# Mutating a minibinder against a Methanofollis nucleotidyltransferase domain-containing protein

The target is a nucleotidyltransferase domain-containing protein from Methanofollis, or possibly one domain of it: MSAVEEAIERLRTVEGFKKVRFVILYGSVARGDAREGSDIDLCVFFDGSPAEASRFRFLALAELFSDRYDLQIFQQLPLYVRVECLRGRVLYCPDERFLYDVAVETIREFDAFKHRLYDYIGERAMP

The starting minibinder: MLEEKLETLEEIYEFFEEFYEDWYEKLKEKGTKKQLKIFLETMKEIFEDFEEFIEEFKKELEKQ

The two are predicted to dock like this:
């Protein structure tokens, strides 16, 4: 069983996992750019309050019990990171329609705010 | 540098091309008609904006 598959099995035992809507592997491991010692970056969509999501994250990291894992709550990530997560490998998703709604909503949100990103890039590109 | 920023913008554009290809196939196969329509309209706007932004940077580089 791979470290990724083991992580999902362990996460299933964590209090609050019933409220997890999906888990996505993203970052360097998902892209195939991983080096020795690279973190396994997990993104979790948690269907609860921000406080409940933060508690789940804490308990999940304690259960995984390794500094190899980084786990972030999808709703708490910056918008551009959320878009990046959606290109990752879906590890757990009992309701694909929900995931598709989130993906469409996330890209719509990016489109609505993309001018702020363009302004930031343009500022850094201009002396 | 302008050259490095243009390379970054082109990499971001390529990311969105891959995002589009991946999610178009998922939405076409298992998505609703509404999800697919919104996705296609949204991605069109994103690509058009990036294409214009990249062209503006290319013109700036050509002035040098």
């Amino acid at each position: 069983m791979s470290a990724v598959e083991e992580a999902i099995e362990r996460l299933r035992t964590v209090e609050g996992f019933k409220k997890v809507r999906f888990v996505i592997l993203y970052g360097s491991v998902a892209r195939g750019d991983a080096r020795e010692g690279s973190d396994i970056d997990l993104c979790v969509f948690f269907d609860g309050s921000p406080a409940e999501a933060s508690r789940f994250r804490f308990l999940a990291l304690a259960e995984l019990f390794s500094d190899r894992y980084d786990l972030q709550i999808f709703q708490q990530l910056p918008l551009y990171v959320r878009v990046e997560c959606l290109r990752g490998r879906v590890l757990y998703c009992p309701d694909e329609r929900f995931l598709y709604d989130v993906a469409v909503e996330t890209i719509r949100e990016f489109d609505a705010f993309k001018h702020r990103l363009y302004d930031y890039i343009g500022e850094r590109a201009m002396p | 540098m302008l050259e490095e920023k243009l390379e970054t913008l082109e990499e971001i554009y390529e990311f969105f091309e891959e995002f589009y290809e991946d999610w178009y196939e998922k939405l076409k196969e298992k998505g609703t008609k509404k999800q697919l329509k919104i996705f296609l309209e949204t991605m069109k706007e994103i690509f058009e904006d990036f294409e214009e932004f990249i062209e503006e940077f290319k013109k700036e580089l050509e002035k040098q």

Every structure and outcome here comes from computational prediction, and none has been measured.

## Trial 1: E18->G and W23->Y

In the binder's first helix, E18 forms a salt bridge with the target's R87. W23 hydrogen-bonds to the backbone of target L86 and packs against L99, Y100 and A103.

Grafting both mutations onto the starting design improves its predicted grip, making this the working design. G18 gives up the salt bridge, while Y23 keeps the hydrogen bond and trades L99 for packing against L86. Binder K30, T32 and Q35 gain contacts with target R97, so the smaller ring may let this end settle closer.

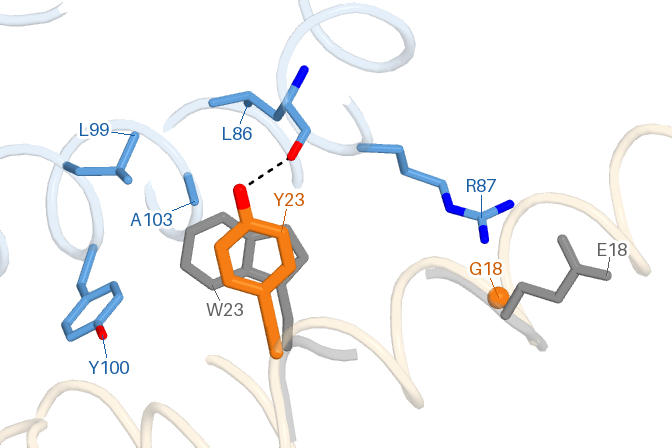
W23->Y and E18->G near target L86, R87 and Y100, with old side chains gray, new ones orange and target residues blue. The close-ups each come from a single predicted structure, whose polar contacts are dashed; the description keeps to bonds found in a majority of the models.

## Trial 2: L9->F and I38->L

L9, in the first helix, rests on target I121. I38, in the second, lies against target V104 and R108.

The modelled interface is likely worse than the working design's, and the pair is dropped. F9 adds target Y118, but L38 loses R108, and binder E56 loses a hydrogen bond to Y118. These shifts don't single out a cause.

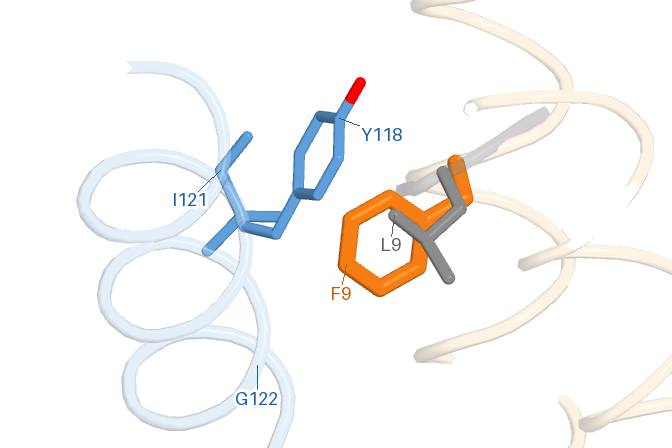
L9->F beside target Y118, I121 and G122.

## Trial 3: L27->I and F39->L

L27 sits against target Y100, and F39, on the second helix, against target I107.

One would expect this variant to bind more tightly, and it becomes the working design. I27 still meets Y100, L39 only grazes V104 and I107, and binder Q35 gains packing against Y100. The helices may fit more snugly around that tyrosine, through either mutation or both.

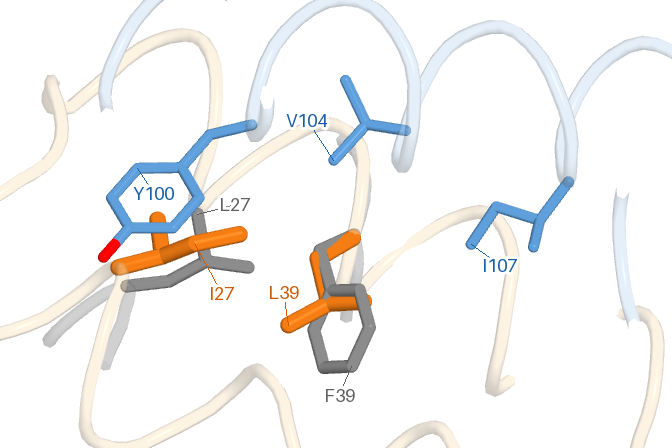
L27->I and F39->L near target Y100, V104 and I107.

## Trial 4: F15->S and F19->W

These first-helix phenylalanines share a patch of the target. F15 covers V83, E84 and R87, while F19 touches V83, L86, R87, A103 and I107.

Adding the pair sharply loosens the predicted grip, so it is discarded. W19 keeps those partners and adds a hydrogen bond to V83's backbone, but S15 hardly reaches R87. Lost nonpolar cover is a plausible cause, though tryptophan's bulk could also contribute.

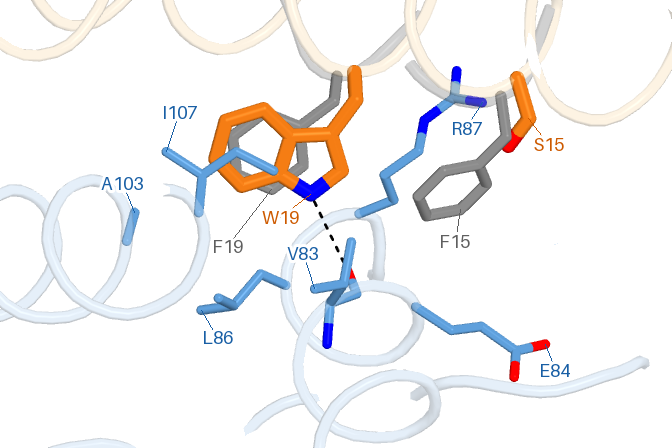
F19->W and F15->S near target V83, E84, L86 and R87.

## Trial 5: K26->M and G31->E

K26 leans on target Y100. G31, in the loop between the helices, brushes target R97 and Y100.

The predicted interface is far worse, and the working design stands. The variant cannot be placed reliably on the target, leaving no contacts to interpret. Glycine allows turns that other residues resist, so the loop may be strained.

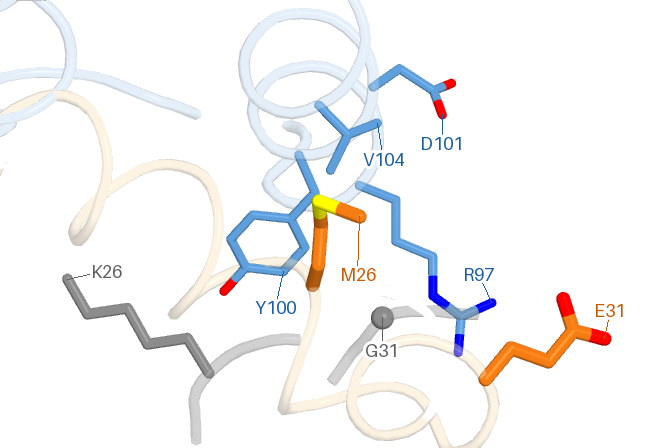
K26->M and G31->E, laid onto the earlier design's pose, near target R97 and Y100.

## Trial 6: Y23->L and I27->L

Y23 hydrogen-bonds to the backbone of target L86 and packs against L86, Y100 and A103. I27 also touches Y100.

Much weaker binding is expected, and neither mutation stays. L27 still meets Y100, but L23 touches only A103 and V104. Leucine's side chain cannot donate a hydrogen bond, which probably matters along with the missing ring.

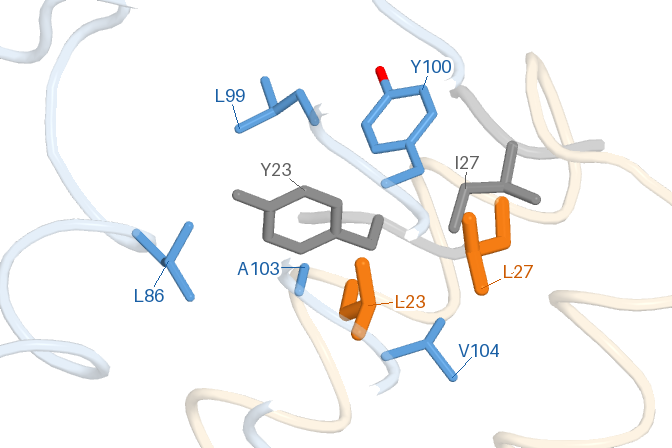
Y23->L and I27->L near target L86, Y100, A103 and V104.

## Trial 7: G18->E and D22->W

G18 scarcely touches target R87, while D22, a helical turn away, forms a salt bridge with it.

These mutations greatly weaken the modelled grip and are set aside. W22 finds no stable partner, and E18 only skims R87. That leaves the arginine without a salt bridge from either position, a likely cost.

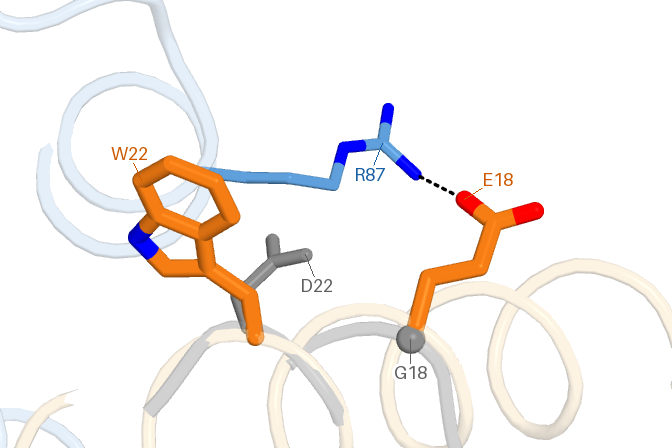
D22->W and G18->E beside target R87.

## Trial 8: Q35->L and M43->Y

On the second helix, Q35 hydrogen-bonds to target D101 and the backbone of R97, and packs against Y100. M43 touches target I107.

The computed interface is much poorer, so the working design is unchanged. No trustworthy bound arrangement emerges. Leucine cannot supply glutamine's hydrogen bonds, and tyrosine may crowd position 43, but the two effects can't be separated.

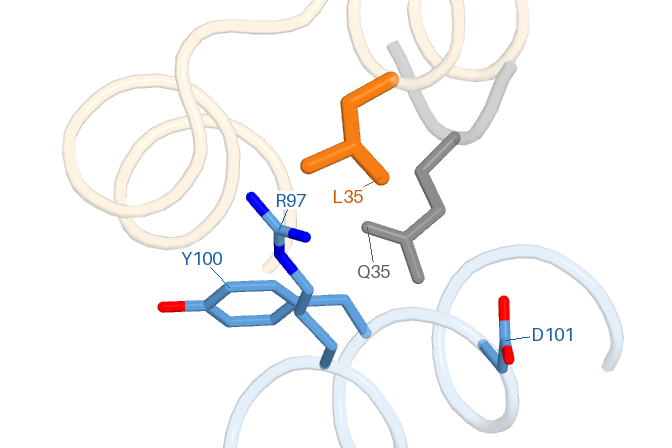
Q35->L, laid onto the earlier design's pose, near target R97, Y100 and D101.

## Trial 9: E45->R and F53->Q

Further along the second helix, E45 sits close to target D111, another negative charge. F53 lies against target H115 and Y118.

One would expect tighter binding, and both mutations join the working design. R45 forms a salt bridge with D111, Q53 keeps only Y118, and binder F15 gains a backbone hydrogen bond to target R87. Turning repulsion into attraction is the likeliest explanation, although E45->R is not tested alone.

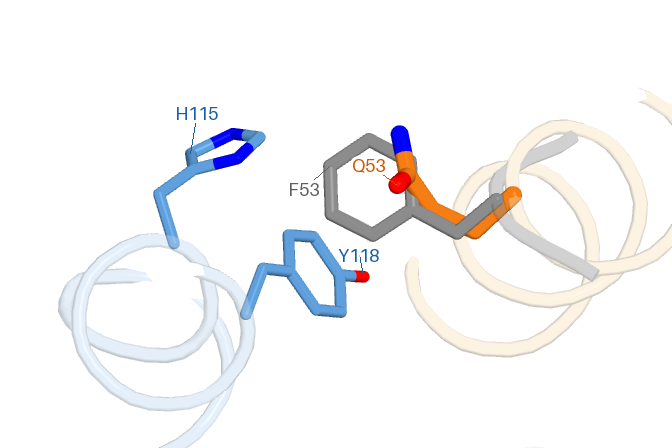
F53->Q beside target H115 and Y118.

## Trial 10: G18->E and Y23->W

This pair restores two starting residues. G18 has little contact with target R87, and Y23 engages target L86, Y100 and A103.

The reversal loosens the predicted grip and is not kept. E18 regains its salt bridge and W23 reaches L99, while binder F15 loses its backbone hydrogen bond to R87. The result agrees with trial 1: extra contacts at the mutated positions need not improve the whole interface.

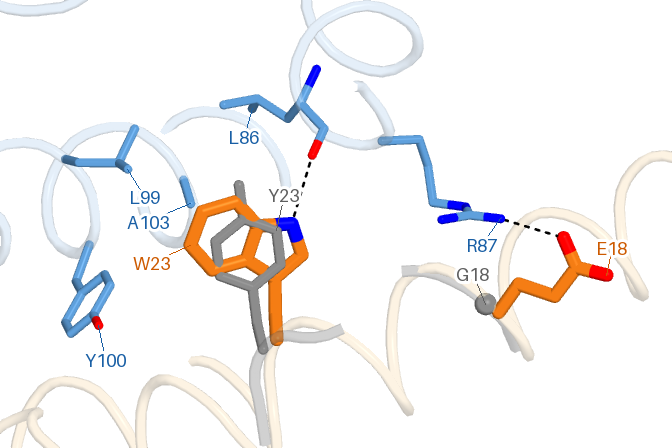
Y23->W and G18->E near target L86, R87, L99 and Y100.

## Trial 11: L9->F and E56->K

L9 now rests on target Y118. E56, late in the second helix, has no lasting target contact.

The modelled interface is likely about equal, so the working design stays. F9 adds target I121, and K56 remains unengaged. As in trial 2, a larger side chain at position 9 brings no evident benefit.

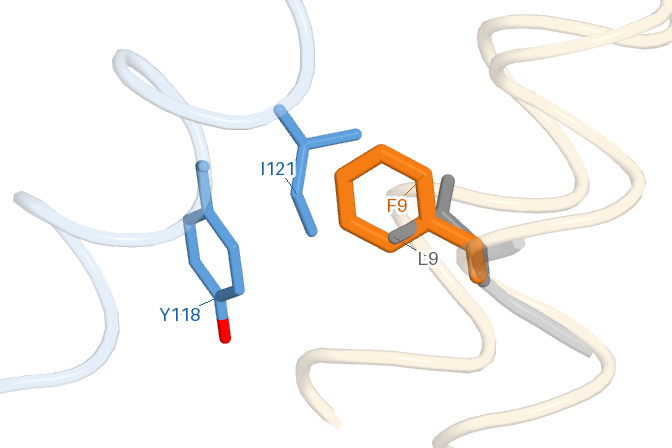
L9->F beside target Y118 and I121.

## Trial 12: K5->Q and I38->E

K5, near the binder's N-terminus, touches target I121 and G122. I38 packs against target V104 and R108.

This variant is expected to bind about as tightly and is not adopted. Q5 hydrogen-bonds to the backbones of I121 and G122, while E38 keeps only V104. Either the effects cancel or both positions are forgiving.

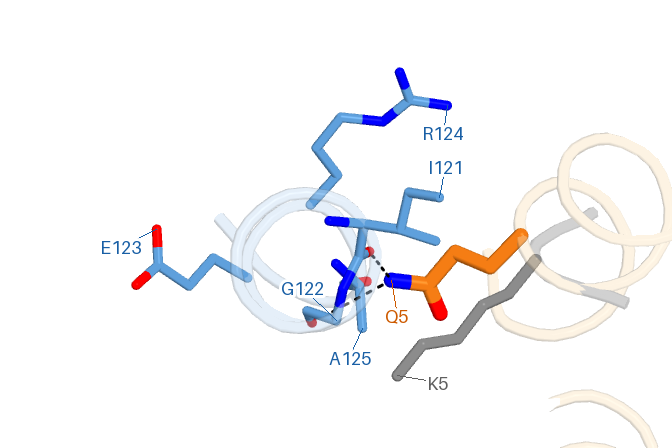
K5->Q near target I121, G122 and A125.

## Trial 13: F19->L and D49->Y

F19 spans target V83, L86, R87, A103 and I107. On the second helix, D49 forms a salt bridge with target K114 and touches Y118, but sits near the like-charged D111.

Swapping both leaves the predicted grip roughly unchanged, and the working design holds. L19 retains L86, R87 and I107, while Y49 packs against K114 and H115. Leucine seems to fill enough of the patch, and relief from D111 may offset the lost salt bridge.

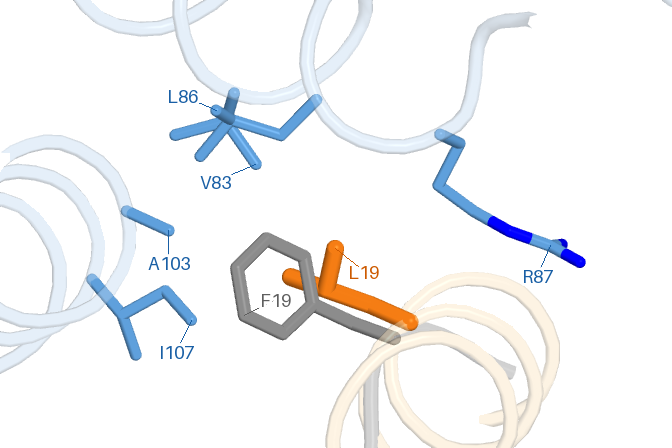
F19->L near target V83, L86, R87, A103 and I107.

## Trial 14: E4->D and I38->V

E4, early in the first helix, has no steady partner on the target. I38 contacts target V104 and R108.

The computed interface is about as good as before, and neither mutation is carried forward. D4 stays unengaged and V38 keeps both partners, suggesting that isoleucine's extra carbon adds little.

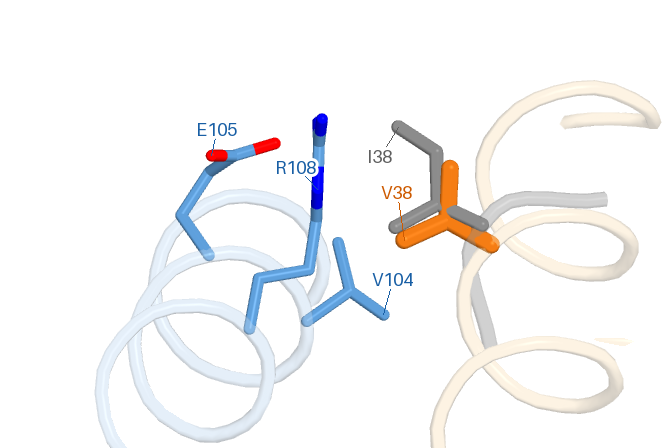
I38->V beside target V104, E105 and R108.

## Trial 15: F15->E and G31->W

F15 covers target V83, E84 and R87, with a backbone hydrogen bond to R87. The loop's G31 lightly touches target R97 and Y100.

One would expect far weaker binding, so the pair is dropped. The prediction gives no dependable placement. Glutamate would put a negative charge near E84, and tryptophan may distort the turn. Both positions also appear in earlier large losses, so either could be responsible.

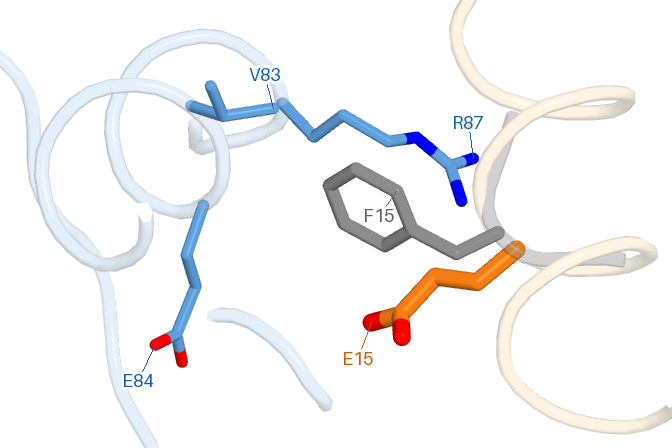
F15->E, laid onto the earlier design's pose, near target V83, E84 and R87.

## Trial 16: E4->D and F19->A

E4 makes no consistent target contact, whereas F19 reaches target V83, L86, R87, A103 and I107.

Together these mutations severely loosen the predicted grip and are discarded. D4 remains unengaged, A19 touches only R87, and binder F15 loses its hold on that arginine. Since E4->D is tolerated in trial 14, the likely cause is alanine leaving the hydrophobic patch unfilled.

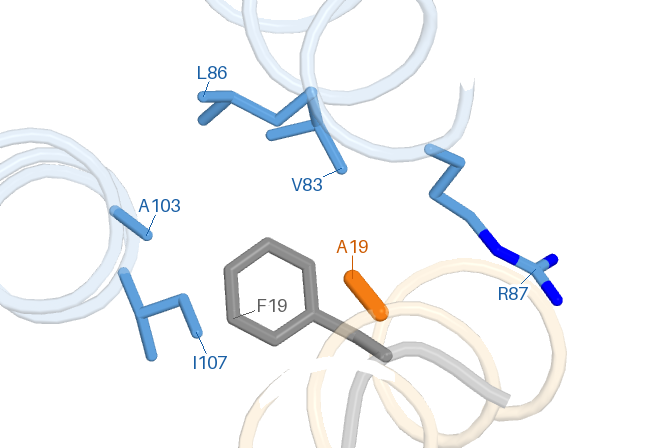
F19->A near target V83, L86, R87, A103 and I107.

## Trial 17: Q35->E and Q53->N

Q35 hydrogen-bonds to target D101 and R97's backbone while packing against Y100. Q53 rests on target Y118.

The modelled interface is far worse, and the working design remains. N53 keeps Y118. E35 gains a salt bridge with R97, but loses both hydrogen bonds and brings a negative charge near D101. Glutamine's ability to donate hydrogen bonds is probably what is missed.

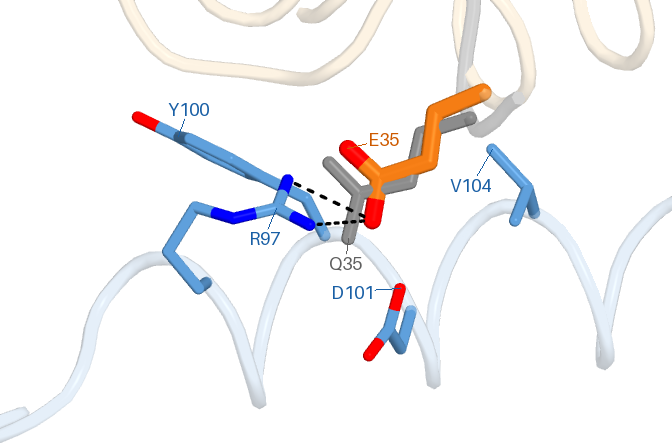
Q35->E near target R97, Y100 and D101.

## The final design

The best design, from trial 9, carries E18->G, W23->Y, L27->I, F39->L, E45->R and F53->Q. Its interface is confidently modelled and predicted to be far better than the starting one.

Its sequence: MLEEKLETLEEIYEFFEGFYEDYYEKIKEKGTKKQLKILLETMKRIFEDFEEQIEEFKKELEKQ

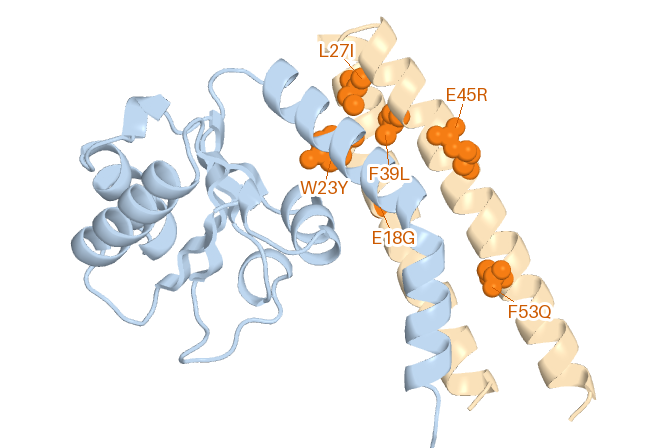
The final complex, with the target pale blue, the binder pale orange and side chains that differ from the start as orange spheres.

## What this target wants

The predictions favor substantial hydrophobic side chains at binder positions 15 and 19, covering the target patch around V83, L86 and I107. Phenylalanine suits both, and leucine appears tolerable at 19. Position 23 seems to need an aromatic residue that can hydrogen-bond to target L86's backbone, with tyrosine preferred when paired with G18.

Among polar contacts, they favor binder D22 opposite target R87, a neutral glutamine at 35 between target R97 and D101, and arginine at 45 facing target D111. Binder positions 4, 5, 9, 38 and 56 look more forgiving, though the variant combining F9 and L38 fares worse.

The predictions argue against small or charged residues on the hydrophobic patch, negative charge beside target D101 or D111, and replacing the binder's loop glycine, G31. Because every trial changes two residues, these preferences remain inferences.